# Refining a minibinder against a DinB-like protein

The target is a DinB-like domain-containing protein from Flavobacteriales, and the binder is a 63-residue minibinder.

Target sequence: MDIFRLIQDIKRHLKLSFDEVDRWFDKDKETLNFQPSNGGWTIQQILEHIYLTNFYLLILIEKGSKKAIRNYQNLDLNIEIKNYSFDQKKFEKVGEYGAFEWIRPEHMEPKGELNLNEIRSLISQQYDQCLDYLDLMKNGEGLLCKTTMTVNELGKINVYEYIYFLSLHAQRHVTQMKNNELETIKNLKK

Starting binder: NNDENEENVEELEELLYKLESLKKKVKRWAKKSGDKKVARKILKKIQSLEFIIQLKIMDYLDD

Here is the predicted structure of the unmutated complex.
């Protein structure tokens, strides 16, 4: 497996996803606060949910990266790199809005306790944290820690795959925000 | 301690597997009964329990 290329691909996906999420903060208040007819989240609430999910995933990523670095001292990284195959199909549905029903834990639900500028700043910091962890694990160290991801039967995934999952979750919600905006536009034309 | 940590991780992974199976049963019940509101409440709580277990697994791995 070409680890340098894997890391660059994940960095590219992170940048695309986070840049796109960031553009949503510039929408007008009517769009950001529009309540979809199905009773789902407003775009502002979706943005808070993205932050909350990133927050809890980064706890797992931090712990996993520390363990992976420690394991490097005792494991042959070259064997792990040689045997590793990135299964992109396994993750494709995570980024696809509506591909499966995602039931989120209560602690990732938006509560409206953060203002929009706070959420934007925190998400920007989370992007930087993801890049820092990828730089820390630049030699393939992220292969050396795996734990079970309970979403979409992904099974045990390594630390790079946790970071990739984080970017795909953000991408999934960009599609959701686009749908909310389309509904807002239709209602304004009434 | 590594062997003990590995045994604890294995036990917690088994708990995650059982919780995943329970989520499937709740989803099947919801589909038959049509009671999606109660099912969503139950599933949200199961997901919260899974996160607690994930954190504990990572604590053993961090050790």
């Amino acid at each position: 497996m070409d680890i340098f290329r894997l890391i660059q691909d994940i960095k590219r996906h992170l940048k695309l996803s986070f840049d796109e999420v960031d553009r949503w903060f510039d929408k007008d208040k009517e769009t950001l606060n529009f309540q979809p007819s199905n009773g789902g989240w407003t775009i502002q609430q979706i943005l808070e949910h993205i932050y909350l999910t990133n927050f809890y995933l980064l706890i797992l990523i931090e712990k996993g990266s520390k363990k992976a670095i420690r394991n490097y001292q005792n494991l042959d990284l070259n064997i792990e790199i040689k045997n590793y195959s990135f299964d992109q199909k396994k993750f494709e549905k995570v980024g696809e809005y509506g591909a499966f029903e995602w039931i989120r834990p209560e602690h990732m639900e938006p509560k409206g306790e953060l203002n929009l500028n706070e959420i934007r700043s925190l998400i920007s910091q989370q992007y930087d944290q993801c890049l820092d962890y990828l730089d820390l694990m630049k030699n393939g160290e992220g292969l050396l820690c795996k734990t079970t991801m309970t979403v979409n039967e992904l099974g045990k995934i390594n630390v790079y795959e946790y970071i990739y999952f984080l970017s795909l979750h953000a991408q999934r919600h960009v599609t959701q925000m686009k749908n909310n905006e389309l509904e807002t536009i239709k209602n304004l034309k009434k | 301690n590594n062997d003990e940590n590995e045994e604890n991780v294995e036990e917690l992974e088994e708990l995650l597997y059982k919780l995943e199976s329970l989520k499937k049963k709740v989803k099947r019940w919801a589909k038959k009964s049509g009671d999606k509101k109660v099912a969503r409440k139950i599933l949200k709580k199961i997901q919260s329990l899974e996160f607690i277990i994930q954190l504990k697994i990572m604590d053993y791995l961090d050790d």

The binder's second helix makes most of the contact. Its residues 43 to 48 lie along the target stretch from Ile103 to Glu109, Phe51 and Met58 rest against target Leu60, and its acidic end meets target Lys63 and Arg70. The first helix reaches the target loop carrying Thr148 and Thr150.

Every structure and every shift in binding described here comes from computation, not experiment. Each mutant is built from, and compared with, the current lead, the best design up to that point.

## 1. Lys44Leu

With Lys44Leu in place, the binder is predicted to bind less well. Lys44, on the second helix, forms a salt bridge with target Glu109. Leucine cannot pair with that charge and may suit this polar spot poorly, but the mutant has no reliable modelled placement to show it. The starting design stays.

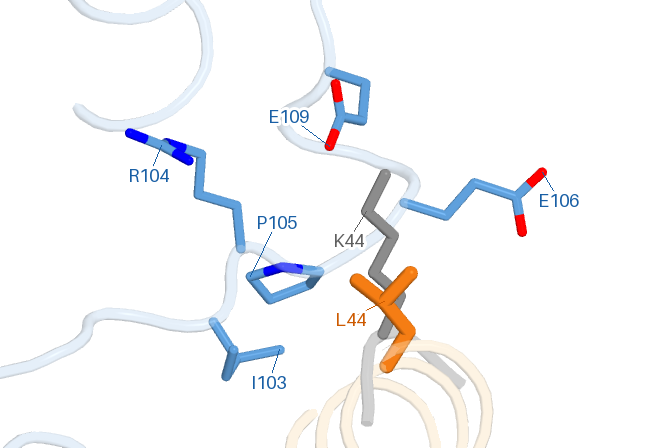
Lys44Leu near target Glu106 and Glu109, with the old side chain gray, the new one orange and target residues blue. Each close-up shows one of several predicted models, with close polar atoms joined by dashes; the text counts only contacts that most of the models share.

## 2. Gln47Ala

Gln47Ala raises the predicted affinity. Glutamine hydrogen-bonds to the backbone of target Ile103 and leans on Pro105, while alanine keeps only the proline contact. A methyl group may fit better against that ring, and alanine also favors helices. This mutant becomes the current lead.

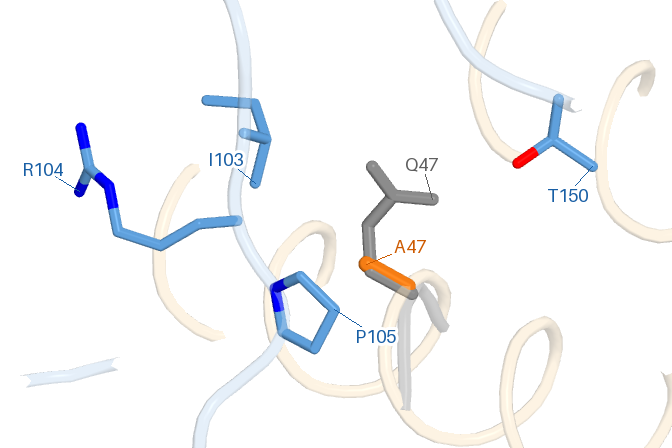
Gln47Ala beside target Ile103, Arg104 and Pro105.

## 3. Leu43Trp/Glu50Asn/Asp62His

For Leu43Trp/Glu50Asn/Asp62His, modelled binding deteriorates. In the lead, Leu43 touches target Ile103, Glu50 hydrogen-bonds to target Thr150, and Asp62 pairs with target Arg70. The mutant's position on the target is too uncertain to trace the loss to any one change, and it is dropped.

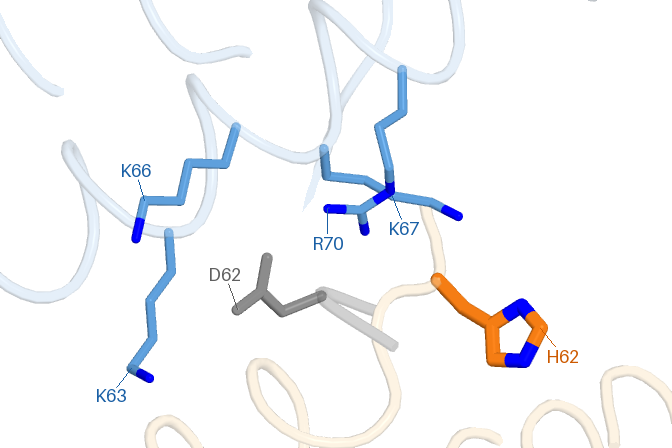
Asp62His, overlaid on the earlier design's pose, near target Lys63, Lys66, Lys67 and Arg70.

## 4. Arg40Lys/Asp59Asn

With Arg40Lys/Asp59Asn, predicted binding stays about level. Arg40 pairs with target Glu101 but sits near the like charge of Arg104; lysine rests against target Ile103 instead. Asn59 replaces a salt bridge to target Lys63 with a hydrogen bond. The effects may be small or may cancel, and neither change is kept.

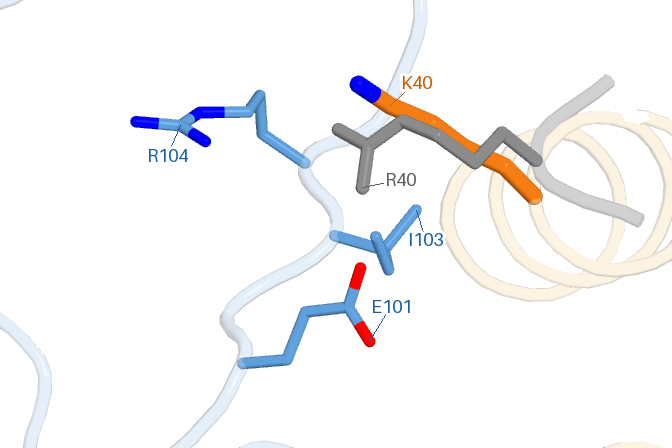
Arg40Lys near target Glu101, Ile103 and Arg104.

## 5. Asp62Gln

Carrying Asp62Gln, the binder is expected to bind about as well as before. Glutamine gives up the salt bridge to target Arg70, keeps the main-chain hydrogen bond to it, and gains contact with target Lys63. A negative charge here seems dispensable, even among basic neighbors. The lead is unchanged.

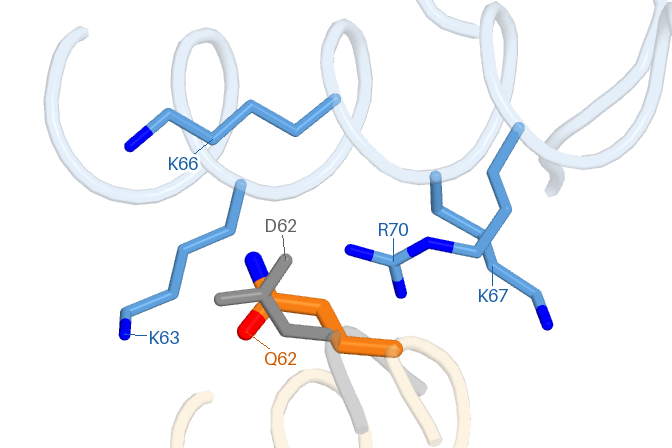
Asp62Gln among target Lys63, Lys66, Lys67 and Arg70.

## 6. Lys44Ser

Through Lys44Ser, the computed affinity rises. The salt bridge to target Glu109 goes, but serine hydrogen-bonds to the backbone of target Arg104 and Glu106, and its own main chain bonds with that of Glu106. Binder Ser48 also gains hydrogen bonds to target His107. A small polar residue probably lets the helix settle against this stretch, which leucine would not offer. This is the new lead.

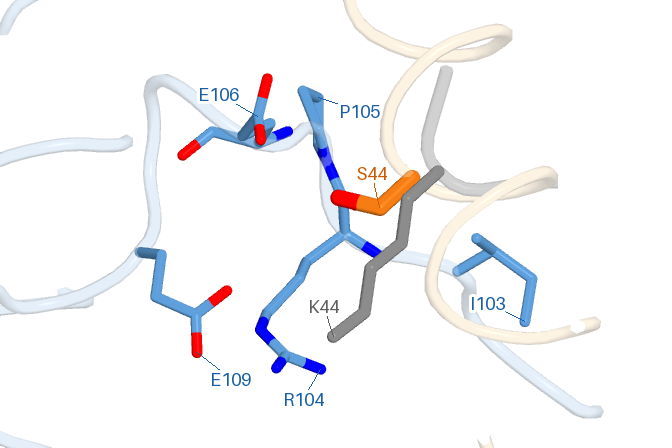
Lys44Ser alongside target Arg104, Pro105, Glu106 and Glu109.

## 7. Met58Ser

For Met58Ser, binding is predicted to weaken. Methionine spans target Leu60, Lys63 and Thr147, whereas serine reaches only Lys63. Binder Leu61 also loses its packing against target Lys67, and Ser48 its bond to the backbone of target His107. The site appears to need nonpolar bulk, so Met58 stays.

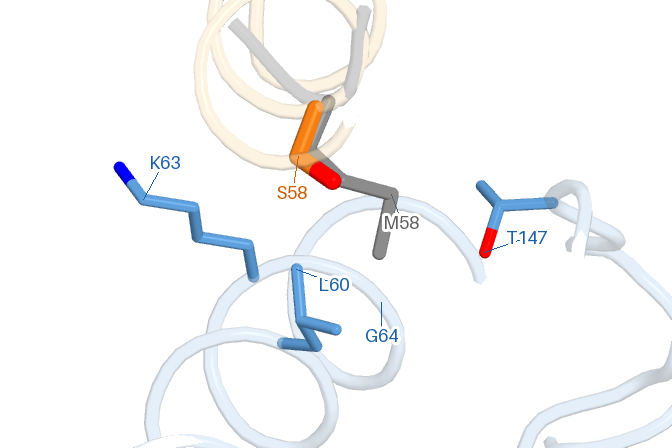
Met58Ser facing target Leu60, Lys63, Gly64 and Thr147.

## 8. Lys24Thr/Ser48Glu

With Lys24Thr/Ser48Glu, predicted binding falls sharply. Lys24, on the first helix, only grazes target Glu153, and threonine makes no lasting contact. Glu48 keeps serine's hydrogen bonds and adds contact with target Pro105 and His107, but binder Ser44 loses its main-chain bond to target Glu106. The longer, acidic side chain may unseat the helix, though its effect is not isolated. The pair is discarded.

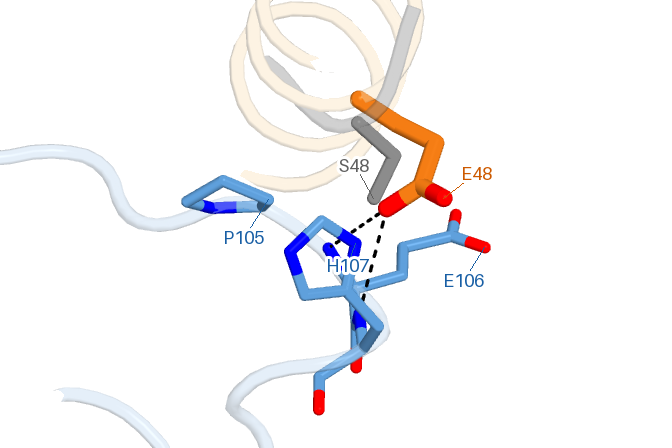
Ser48Glu beside target Pro105, Glu106 and His107.

## 9. Leu55Ala

With Leu55Ala, the modelled binder holds the target about equally well. Leucine lies against target Ile59, Leu60 and Lys63, while alanine only brushes the latter two. Binder Phe51 now reaches target Ile59 and Met58 reaches target Tyr162, which may make up the difference. The lead stands.

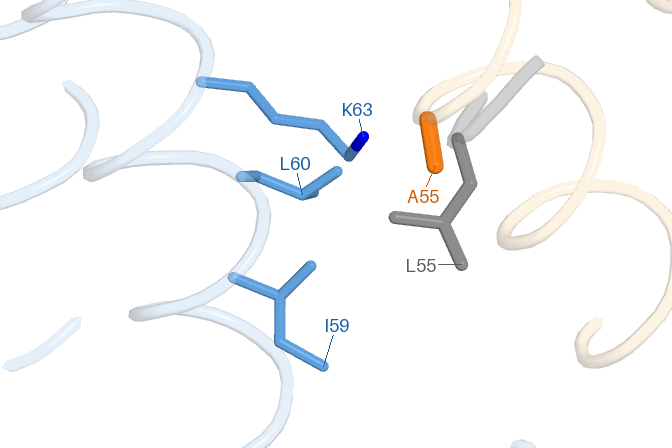
Leu55Ala facing target Ile59, Leu60 and Lys63.

## 10. Lys27Phe/Ser44Thr

Lys27Phe/Ser44Thr lowers the expected affinity. On the first helix, phenylalanine meets target Glu101 where lysine met Ile103. Threonine retains a hydroxyl but loses serine's backbone hydrogen bonds, and binder Ser48 lets go of target His107. The extra methyl may prevent a close approach, although Phe27 could also contribute. Neither change is kept.

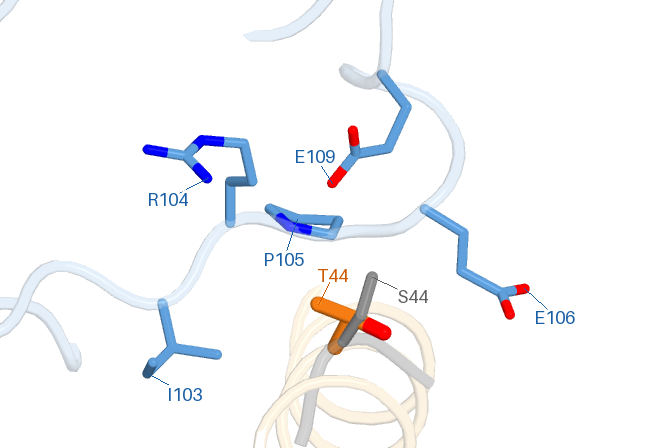
Ser44Thr along the target stretch from Ile103 to Glu109.

## 11. Leu55Val

For Leu55Val, predicted binding improves. Valine keeps leucine's contact with target Lys63 but not those with Ile59 and Leu60, so added contact does not explain the gain. Since alanine makes little difference, an intermediate size may simply fit best. The mutant becomes the lead.

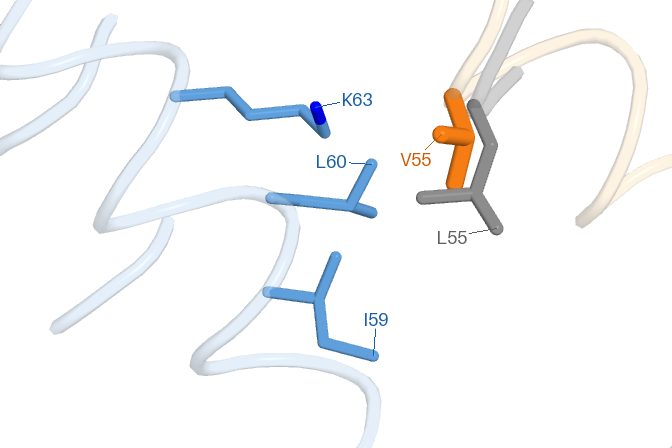
Leu55Val next to target Ile59, Leu60 and Lys63.

## 12. Glu13Leu/Ser48Trp/Gln54Ser

With Glu13Leu/Ser48Trp/Gln54Ser, computed binding drops steeply. Leu13 and Ser54 both forfeit hydrogen bonds to target Thr148. Trp48 spreads over target Tyr56 and Pro105 to His107 but loses serine's backbone bonds. Binder Leu16, Phe51 and Met58 also come away from target Thr148, His107 and Leu60, respectively. Crowding at position 48 and a loosened hold on Thr148 are both plausible causes. The lead is retained.

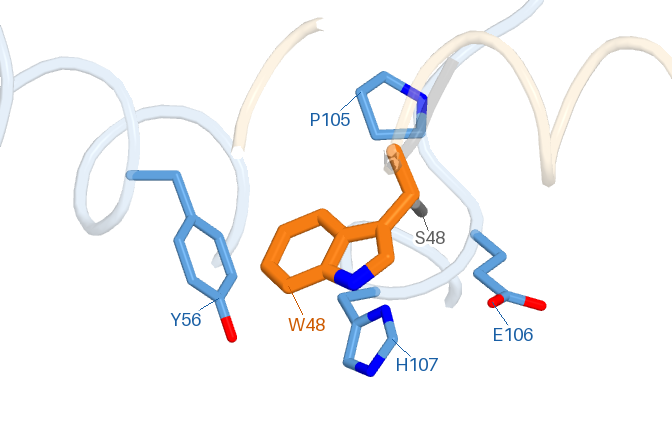
Ser48Trp among target Tyr56, Pro105, Glu106 and His107.

## 13. Lys27Leu/Lys45Asn

Carrying Lys27Leu/Lys45Asn, the binder is predicted to bind more weakly. Leu27 only skims target Ile103, which lysine rests against, and Asn45 loses the salt bridge to target Glu106. Binder Glu50 gains a hydrogen bond to target Thr150, apparently too little to compensate. Either lysine could matter, and both stay.

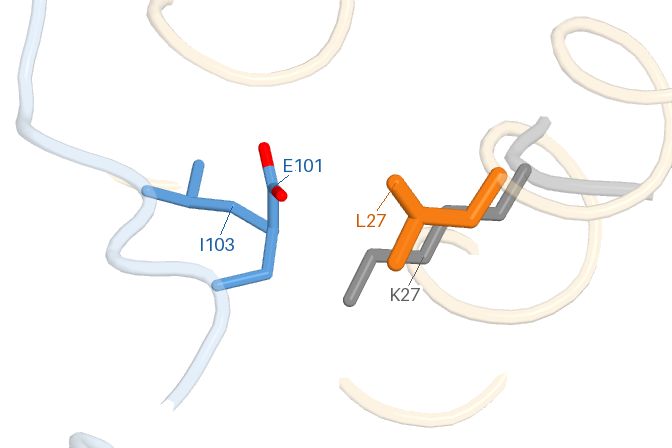
Lys27Leu near target Glu101 and Ile103.

## 14. Arg40Gly

Through Arg40Gly, the modelled affinity holds about steady. In the current lead Arg40 has no persistent contact with the target, and glycine has none either. As the earlier lysine also suggests, this position seems peripheral. The change is not adopted.

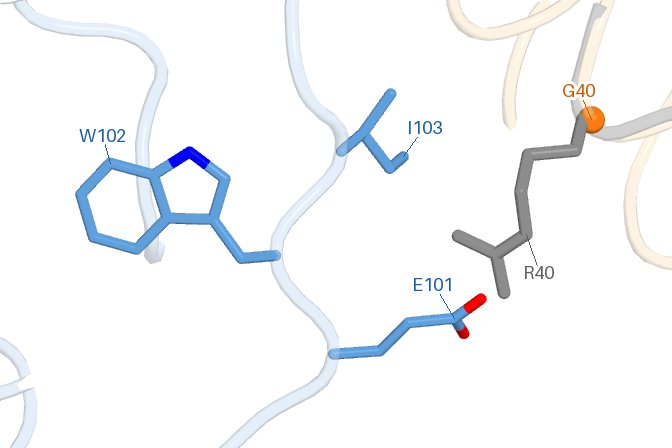
Arg40Gly near target Glu101, Trp102 and Ile103.

## 15. Met58Leu/Asp62Leu

For Met58Leu/Asp62Leu, binding is expected to strengthen. Leu58 preserves methionine's contacts with target Leu60, Lys63 and Thr147, though not Gly64. Asp62 by now hardly reaches target Arg70, whereas Leu62 lies against target Lys63, Lys66 and Lys67 and bonds to Arg70 through its main chain. Binder Gln54 also gains contact with target Leu60. The carbon stems of lysines can serve as a nonpolar surface, which may explain the gain, but credit belongs to the pair. Both are carried forward.

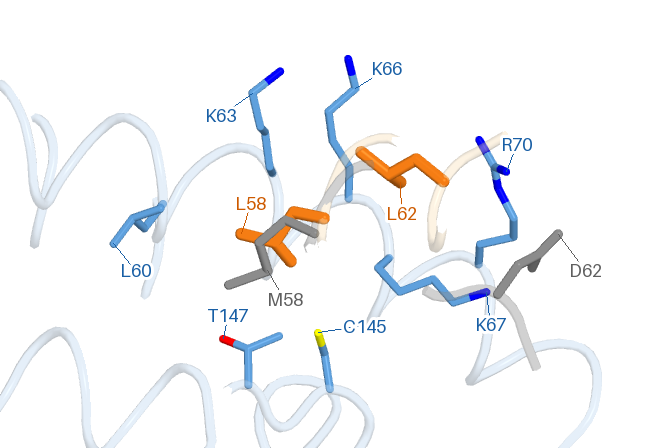
Met58Leu/Asp62Leu against target Leu60, Lys63, Lys66, Lys67, Arg70 and Thr147.

## 16. Glu6Met/Gln54Met/Asp63Lys

With Glu6Met/Gln54Met/Asp63Lys, predicted binding rises. Met54 trades a hydrogen bond to the backbone of target Thr148 for contact with Met149, while staying on Leu60. Binder Glu20 gains contact with target Thr150, and Phe51 leaves target Ile59. Position 6 stays clear of the target, and the binder's terminal residue 63 only brushes target Arg70. Nonpolar packing by Met54 is the likeliest explanation, though it is not tested alone. All three enter the lead.

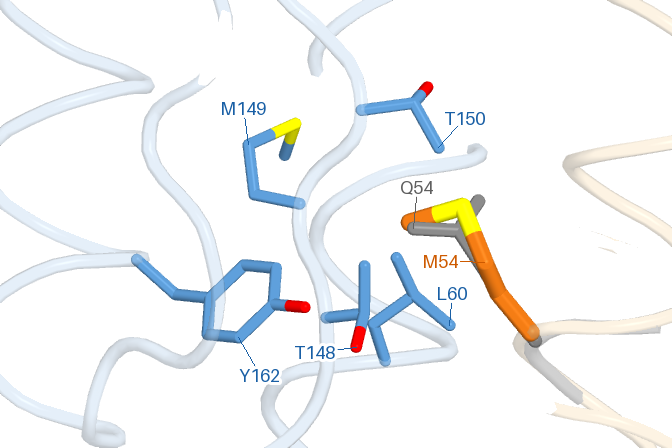
Gln54Met among target Leu60, Thr148, Met149, Thr150 and Tyr162.

## 17. Leu61Val

With Leu61Val, the binder is predicted to bind less well. Valine keeps both the packing and the main-chain hydrogen bond with target Lys67. Elsewhere, binder Glu20 and Glu50 lose a contact and a hydrogen bond, respectively, with target Thr150, and Leu62 leaves target Lys63. Binder Glu13 gains a salt bridge to target Lys156, and Val55 reaches target Ile59 and Leu60. This mixed picture gives no clear cause, though valine is a poorer helix former. Leu61 stays.

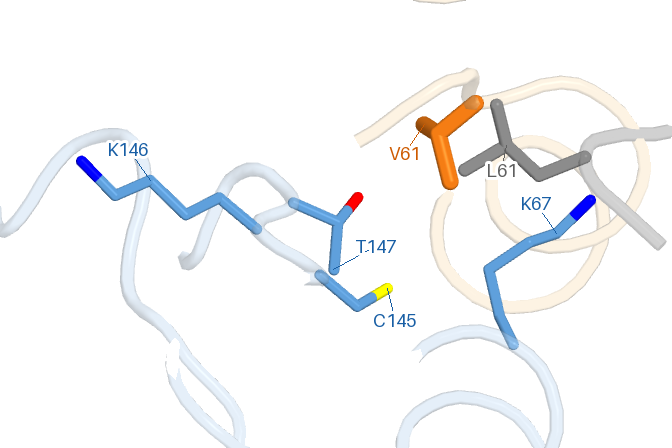
Leu61Val near target Lys67, Cys145, Lys146 and Thr147.

## The resulting design

The best design is mutant 16, which carries Glu6Met/Lys44Ser/Gln47Ala/Gln54Met/Leu55Val/Met58Leu/Asp62Leu/Asp63Lys. It is predicted to bind far better than the starting design, with a confidently modelled interface.

Final binder: NNDENMENVEELEELLYKLESLKKKVKRWAKKSGDKKVARKILSKIASLEFIIMVKILDYLLK

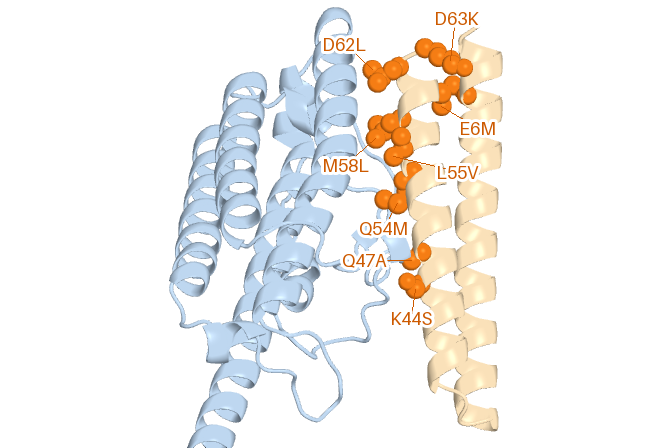
The whole final complex, with the target pale blue, the binder pale orange and side chains that differ from the start as orange spheres.

## What this target wants from a binder

Along target Arg104 to His107, the predictions favor small residues: serine at binder positions 44 and 48 for backbone hydrogen bonds, and alanine at 47 against Pro105. Leucine at 44 fares worse, as do combinations containing Thr44, Glu48 or Trp48.

Around target Leu60, they favor nonpolar side chains: Phe51, which is never varied, methionine at 54, valine at 55, and leucine or methionine rather than serine at 58. By the target's lysines, the best design has leucine at 61, where valine fares worse, and at 62, where an acid appears unnecessary.

Binder Glu13 and Glu50, which bond to target Thr148 and Thr150, and Lys27 and Lys45, which meet target Ile103 and Glu106, look worth keeping, although each is changed only in combination. Position 40 appears tolerant. Overall, the predictions favor a close fit over preserving every salt bridge, and argue against bulk where the helix meets the target's backbone.